# A nanobody for a RimJ/RimL family N-acetyltransferase

The target is a RimJ/RimL family protein N-acetyltransferase from Cytophagales.

Target sequence: MTVIKLRPYRREDAENLVRYANNPGVTRGVRDSFPSPYTSADAQVWIAQCLEEPAASRQLNRAITLADELIGGIGVIPNGDVFRYSAEVGYWLGEPFWGQGYASDALRQITALAFAQTDLHRLYAGVFAFNQASMRVLEKAGYHREAIHQSAVYKEGQFWDEHLFVKFRG

Starting nanobody, numbered sequentially along the chain: EVQLVESGGGLVQAGGSLRLSCAASGSTFGSYMMRWYRQAPGKQRELVASIYRNGVTSYVDSVKGRFTISRDNAENTLYLQMNSLKPEDTAVYYCWDLENMPPGRSYWGQGTQVTVSS

Structure prediction before any mutation:
């Protein structure tokens, strides 16, 4: 059985990033600001900023890999001010790799990393109501639905609820 | 959909100050990070300052102590306060926004000219 590993991005990841992120199935379940089409320029910008992240930002961005090849991405993005111990978690996975437990494994790994390397207390992820697969992924990674944000999302010509999932330190 | 509009540029004497503004629309403000870049005539565009979602800032060495990046989430506006301006700061200044979780799309403003006379 192949096991995914999380690692920092490398410049060489750009080709796979373009290959797997440039996919309508991937972009349907994410915010509109996720590039579509996803270009080589987009990949280069993303990787460059990941390589430049200051430790003080407490941001964690990792390539999801199989046999050292990028197949997706996952990140933890801390909030500021009164929300400074909370962080948003987001991930995406290339379509050929869906349905094999890789996303849940990546979430477990980044969650453990975040709690080990930062002072964060609360990790959260918003999931569009039509994306039942992502809800199952989060549940398998030990996240629990905390709230439903009614009609918070506009996508595919209609309003959808956003389901908020959380996991706490401890 | 994200649109960035810079303002506040102009002509100023060396030693003076300017405050640049960047109004963002269509943005999920509080996004991943925002930056100011600048491009002097005949040179490549260079990073000036960054601000992350959690409020952490960073600066290129040549502007540290003189420039301050900030943002107002209520007004969806990014700022660059530029003090003790030097002729070498003359450039077109660009607002830049990196939206979303990884991987995100970046957006550029149209730029605002800053000219510092000696």
């Amino acid at each position: 059985m192949t096991v995914i590993k999380l690692r920092p991005y490398r410049r060489e990841d750009a080709e796979n990033l373009v290959r797997y992120a440039n996919n309508p199935g991937v972009t349907r379940g994410v915010r509109d600001s996720f590039p579509s089409p996803y270009t080589s320029a987009d990949a280069q910008v993303w990787i460059a900023q990941c390589l430049e992240e200051p430790a003080a930002s407490r941001q964690l961005n990792r390539a999801i890999t199989l046999a050292d090849e990028l197949i997706g991405g996952i990140g933890v993005i801390p909030n500021g001010d009164v929300f400074r111990y909370s962080a948003e978690v987001g991930y995406w996975l290339g379509e050929p790799f869906w349905g094999q437990g890789y996303a849940s494994d990546a979430l477990r790994q980044i969650t453990a990393l975040a709690f080990a390397q930062t002072d964060l207390h609360r990790l959260y992820a918003g999931v569009f109501a039509f994306n039942q697969a992502s809800m199952r992924v989060l549940e398998k990674a030990g996240y629990h639905r905390e709230a439903i944000h009614q009609s918070a999302v506009y996508k595919e010509g209609q309003f959808w609820d956003e389901h908020l999932f959380v996991k706490f330190r401890g | 959909e994200v649109q960035l509009v810079e303002s506040g540029g102009g002509l100023v004497q060396a030693g003076g100050s300017l405050r640049l503004s960047c109004a963002a629309s269509g943005s999920t403000f509080g996004s991943y990070m925002m930056r100011w870049y600048r491009q002097a005539p005949g040179k490549q565009r260079e990073l000036v300052a960054s601000i992350y979602r959690n409020g952490v800032t960073s600066y290129v060495d040549s502007v540290k102590g003189r420039f301050t990046i900030s943002r107002d989430n209520a007004e969806n506006t990014l700022y660059l306060q530029m003090n003790s301006l030097k002729p070498e700061d003359t450039a077109v200044y660009y607002c830049w926004d990196l939206e979303n979780m990884p991987p995100g799309r970046s957006y550029w403003g149209q730029g605002t000219q800053v000219t510092v006379s000696s």

Every structure here is a computed model, and every binding outcome is a prediction, not a measurement.

## The CDR1 and CDR3 loops

Q: Step 1 is M101K. The binder's M101, in CDR3, packs against target strand residues I77, E88, V89 and G90. Does the change enhance binding?

A: No, predicted binding is diminished. Lysine forms a salt bridge with the target's E88 but loses contact with V89. The charge pair may not repay the cost of taking a lysine out of water, so M101 stays.

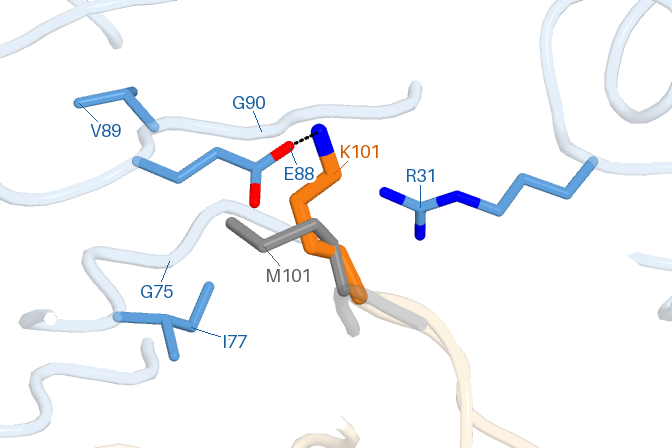
M101K, with the old side chain in gray, the new in orange, and target residues including I77, E88 and V89 in blue. These views use one predicted model apiece and draw its polar contacts as dashes; a bond that most other predictions lack is treated as absent in the text.

Q: Step 2 is Y32W, in CDR1. The tyrosine rests on the target's W46, Q49, Q59 and I77 and hydrogen-bonds to Q49, E53, Q59 and N61. What happens to complex formation?

A: It is predicted to be disfavoured. Tryptophan keeps the packing but none of those hydrogen bonds, which suggests this spot needs a ring with well-placed polar contacts. Y32 stays.

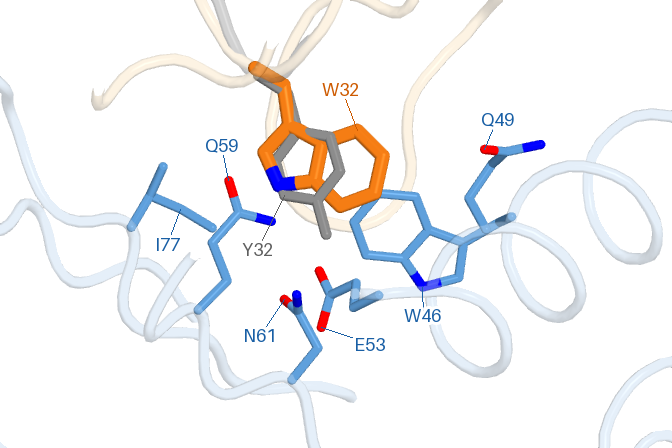
Y32W beside the target's W46, Q49, E53, Q59 and N61.

Q: Step 3 is R105S. This CDR3 arginine lies against the target's P35 and makes a backbone hydrogen bond with S33. Would the variant bind more weakly or more strongly than the best design so far?

A: Probably neither; the predictions are roughly equal. Serine keeps the backbone bond and trades the P35 contact for more contact with the target's S33. The long side chain seems dispensable, but with no gain the change is dropped.

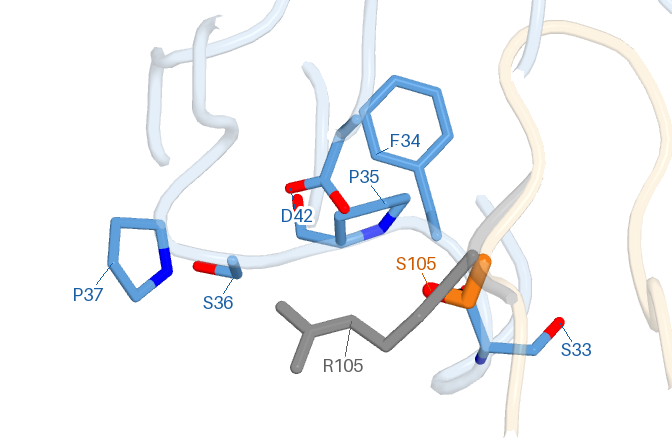
R105S near the target's S33 and P35.

Q: Step 4 combines Y32G, E99D and R105E. Besides Y32 and R105, this alters the binder's E99, which rests on the target's S33. Is complex formation favoured or disfavoured?

A: Strongly disfavoured in the prediction, and no reliable binding pose emerges. Removing the tyrosine ring is a plausible cause, though three simultaneous changes cannot be separated. None is kept.

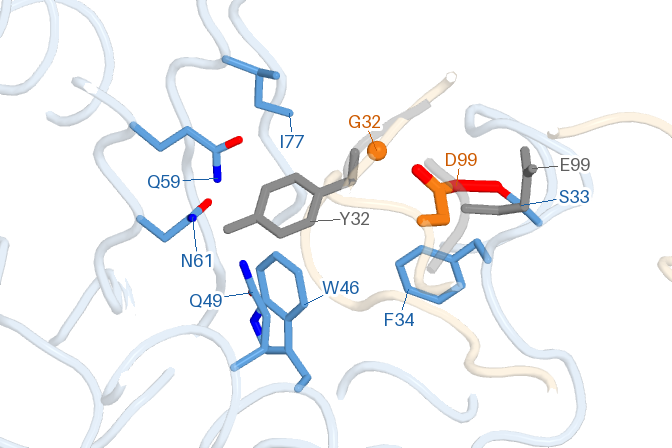
Y32G and E99D, with the target's S33, W46, Q49 and I77.

Q: Step 5 makes Y32T, W96Y and L98E. All three original residues meet a target helix: Y32 and L98 at W46 and Q49, and W96 at V45. Is binding tightened or loosened?

A: Greatly loosened, by the look of the model, which cannot place the binder with confidence. Shrinking two rings and putting a charge beside the target's W46 may together spoil the packing on this helix. The set is dropped.

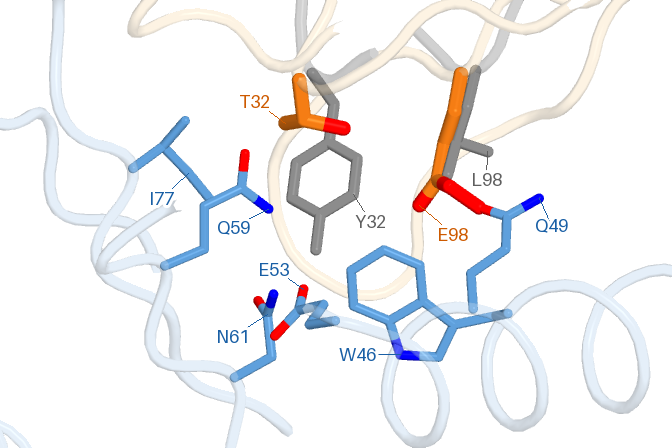
Y32T and L98E, with the target's W46, Q49, Q59 and I77.

## CDR2 and its neighbours

Q: Step 6 brings Y52L, W96I and G104Y. The binder's Y52 sits on the target's P54, S57 and Q59, W96 meets V45, and G104 only grazes S33, P35 and W46. Should I worry about binding?

A: Yes, it is predicted to worsen sharply, with no trustworthy pose. Two aromatic contacts are replaced and a flexible glycine becomes bulky, and any of these could be responsible. The starting design remains the best so far.

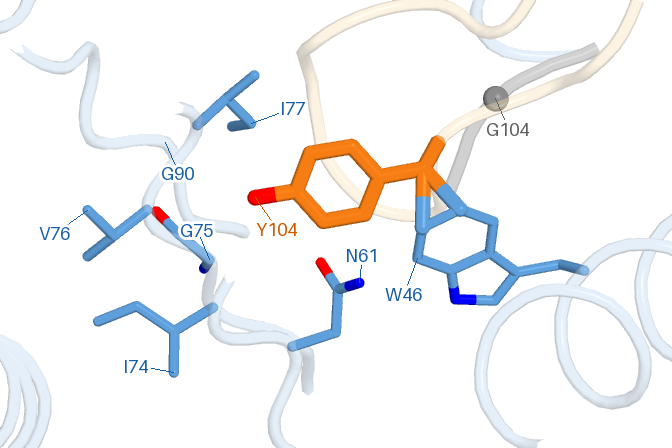
G104Y, with the target's W46, I74, G75 and I77.

Q: Step 7 is V56Y. This CDR2 valine touches the target's A56 and S57, on a helix. Does the change enhance binding?

A: Yes, predicted binding is enhanced. Tyrosine keeps both contacts and also reaches the target's P54. Aromatic rings pack well against proline, which probably explains the gain, even though the binder's Y32 loses its hydrogen bond to Q59. V56Y is carried forward.

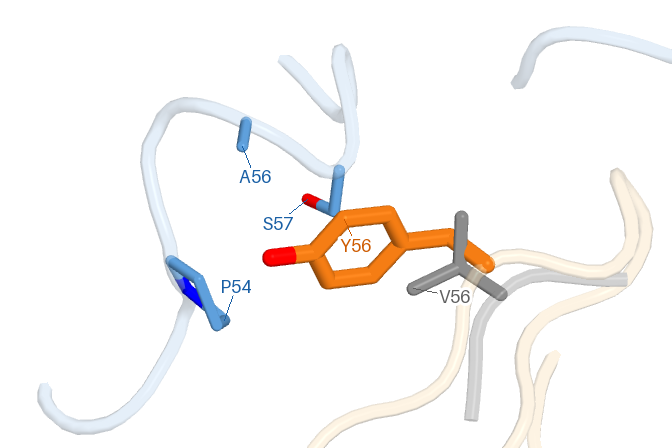
V56Y beside the target's P54, A56 and S57.

Q: Step 8 combines N54R, P102A and G104N. The binder's N54 hydrogen-bonds to the backbone of the target's S57 and touches P78 and N79. P102 rests on the target's W46, while G104 makes little contact. What is the outcome for complex formation?

A: It is predicted to be disfavoured, and the binder shifts position. R54 loses the S57 bond and lands near the target's R31, a like charge. A102 leaves W46, N104 finds no stable partner, and Y32 loses its bonds to the target's Q49 and N61. Repulsion and lost contacts may both contribute, and none of the changes is kept.

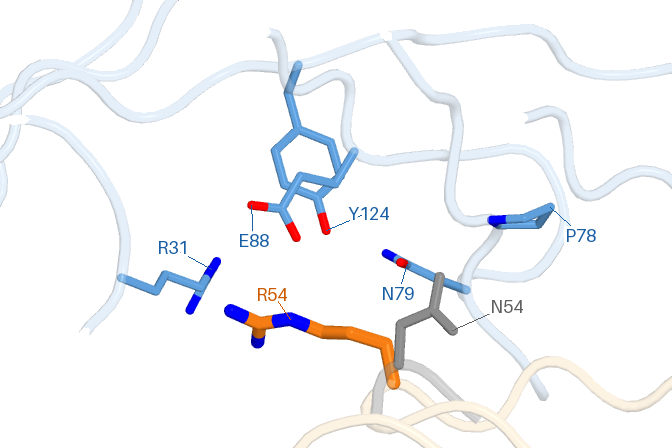
N54R near the target's R31, P78 and N79, with the old binder laid onto the new pose.

Q: Step 9 makes Y32E, E99P and G104D. Y32 now packs on the target's W46, Q49 and I77 and bonds to Q49 and N61; E99 touches S33, and G104 is barely engaged. Would this variant bind more weakly or more strongly?

A: Much more weakly, the model suggests, and it finds no convincing pose. Glutamate is probably a poor substitute for a ring beside hydrophobic residues, and the other two changes could distort CDR3. All three are discarded.

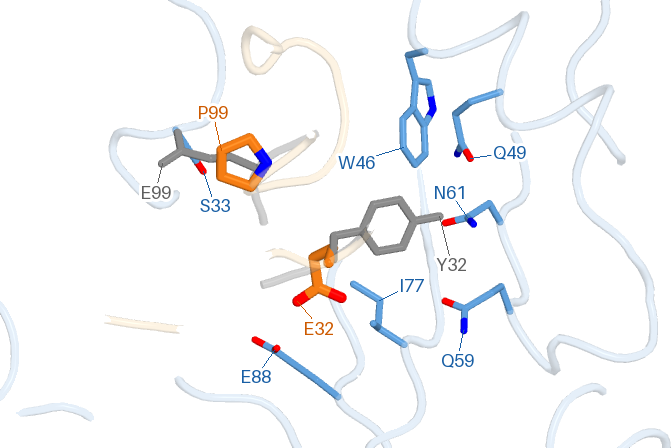
Y32E and E99P laid onto the earlier design's pose, with the target's S33, W46, Q49 and I77.

Q: Step 10 is R35Y, R53H and L98Y. The binder's R35 and R53 form salt bridges with the target's E52 and E88, respectively. R53 also contacts I77 and N79 and sits near the like-charged R31, while L98 rests on W46 and Q49. Is complex formation favoured or disfavoured?

A: The prediction is heavily disfavoured, with no dependable pose. Giving up both salt bridges is a likely reason, although the bulkier residue at 98 may matter too. The V56Y design remains the best so far.

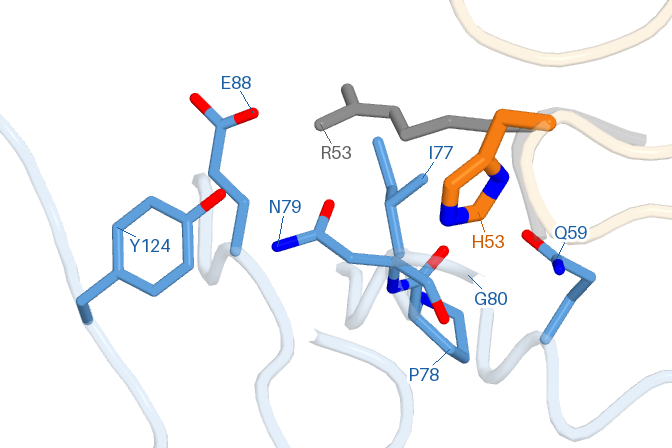
R53H laid onto the earlier design's pose, with the target's I77, N79 and E88.

## The tip of CDR3

Q: Step 11 is P103G. The proline nestles among the target's aromatic F34, Y38, W46 and W92. Is binding tightened or loosened?

A: Seemingly neither, in the model. Glycine gives up that packing, but its backbone hydrogen-bonds to the target's Y38, and the binder's P102 picks up the target's I74. These gains may offset the loss. The change is not adopted at this step.

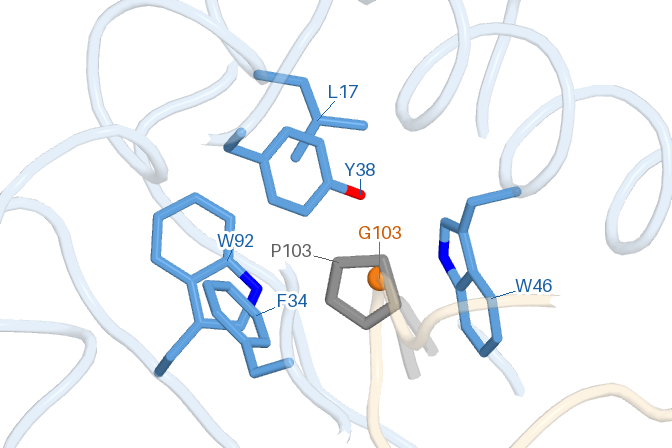
P103G among the target's F34, Y38, W46 and W92.

Q: Step 12 combines M101P, P102F and P103G. In the best design so far, M101 only brushes the target's R31, E88 and G90, P102 rests on W46, and P103 sits in the aromatic cluster. Should I worry about binding?

A: No, it is predicted to improve. F102 lies across the target's G75, I77, E88, V89 and G90, much of the patch M101 covered at the start. P101 packs on R31 and I77, G103 makes little contact, and the binder's N100 gains contacts with the target's S33 and F34.

Target glycines leave an open strand surface that plausibly suits a flat ring. Since P103G alone makes little difference, the gain probably needs one or both of the other changes. All three are carried forward.

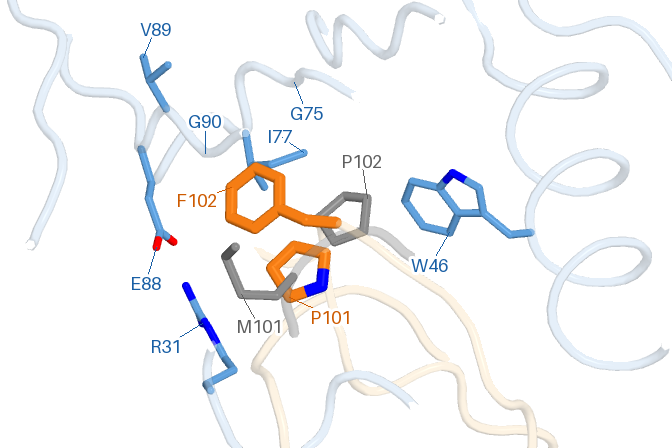
P102F and M101P, with the target's R31, G75, I77, V89 and G90.

## Around the helix and loop contacts

Q: Step 13 is R35I. The binder's R35 makes a salt bridge with E52 on the target helix. Does the change enhance binding?

A: No, predicted binding is greatly diminished. Isoleucine touches the target's Q49 but cannot pair with E52, and the binder's Y32 loses its hold on Q49. This single change points to the salt bridge as an anchor, so R35 stays.

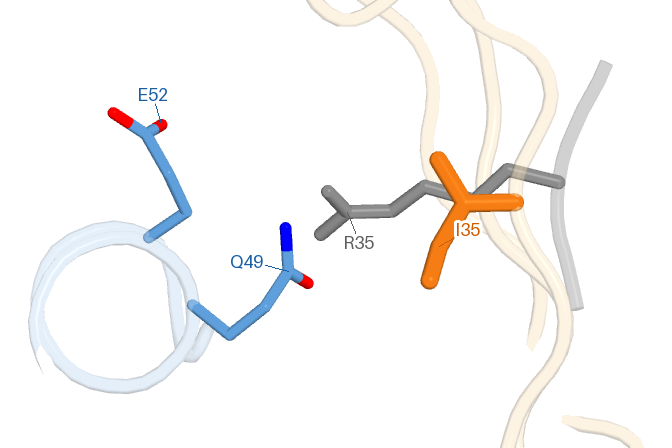
R35I beside the target's Q49 and E52.

Q: Step 14 makes N54G, L98F and G104V. N54 bonds to the target's S57 backbone and touches P78 and N79. L98 rests on W46 and Q49, and G104 skims P35, Y38, D42 and W46. What happens to complex formation?

A: It is predicted to be strongly disfavoured. G54 swaps its contacts for a backbone bond with the target's P78, F98 adds V45, and V104 meets D42 and V45. Meanwhile, the binder's P101 loses the target's R31, and F102 loses I77. The added bulk may displace CDR3, though the lost asparagine could also matter. The set is dropped.

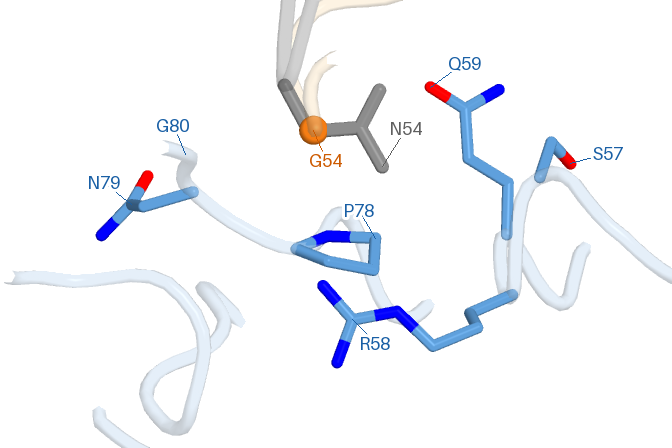
N54G near the target's S57, P78 and N79.

Q: Step 15 is R105G. The arginine now packs on the target's P35 and D42, forms a salt bridge with D42 and bonds to the P37 backbone. Would the variant bind more weakly or more strongly?

A: More strongly, according to the prediction. Glycine barely reaches P35, so local contacts do not explain the gain. Elsewhere, the binder's R35 and Y52 gain hydrogen bonds to the target's Q49, while Y32 trades Q49 for the target's E53. Extra loop flexibility may let the binder settle differently, which serine did not usefully achieve in the earlier design. R105G is kept.

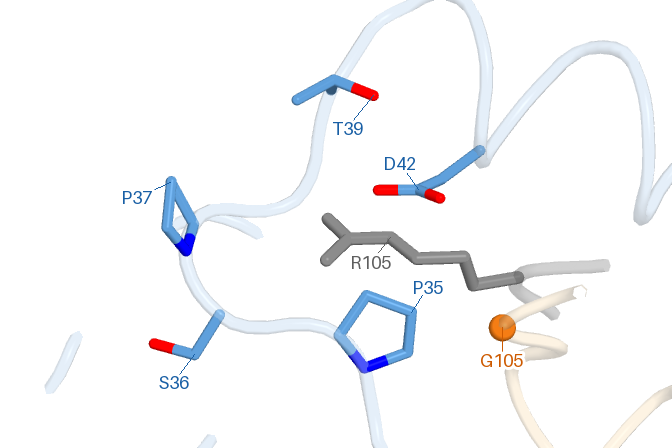
R105G near the target's P35, P37 and D42.

## What this target wants

The best design overall carries V56Y, M101P, P102F, P103G and R105G. It has a confidently modelled interface and is predicted to bind far better than the start.

Final sequence: EVQLVESGGGLVQAGGSLRLSCAASGSTFGSYMMRWYRQAPGKQRELVASIYRNGYTSYVDSVKGRFTISRDNAENTLYLQMNSLKPEDTAVYYCWDLENPFGGGSYWGQGTQVTVSS

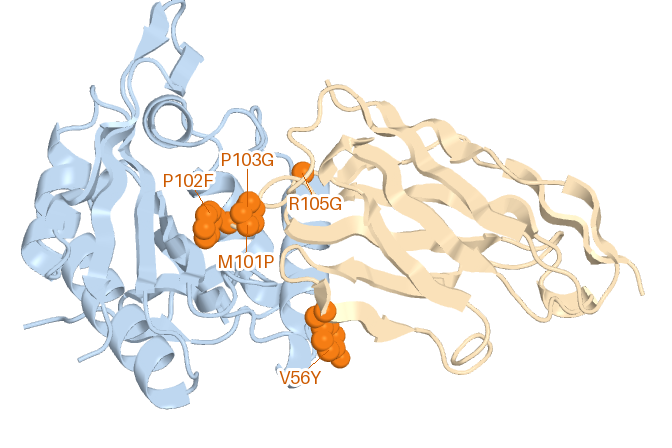
The final complex, with the target in pale blue, the binder in pale orange and side chains that differ from the start as orange spheres.

The predictions favour tyrosine at binder position 32, packing on the target's W46 and I77 while making hydrogen bonds, and arginine at 35, facing E52. They favour another tyrosine at 56, against the target's P54. In CDR3, they favour P101, F102 and G103 as a set, with the phenylalanine ring over the target's G75 and G90, and a glycine at 105.

The binder's Y52, R53, N54 and L98 also carry contacts. Every variant altering them fares worse, but always alongside other changes, so the case for keeping them is less direct. The same caution applies to G104.

The models argue against replacing Y32, removing the charge at 35 or putting lysine at 101. Salt bridges need judging individually: the one to the target's E52 looks crucial, while the one to D42 can go.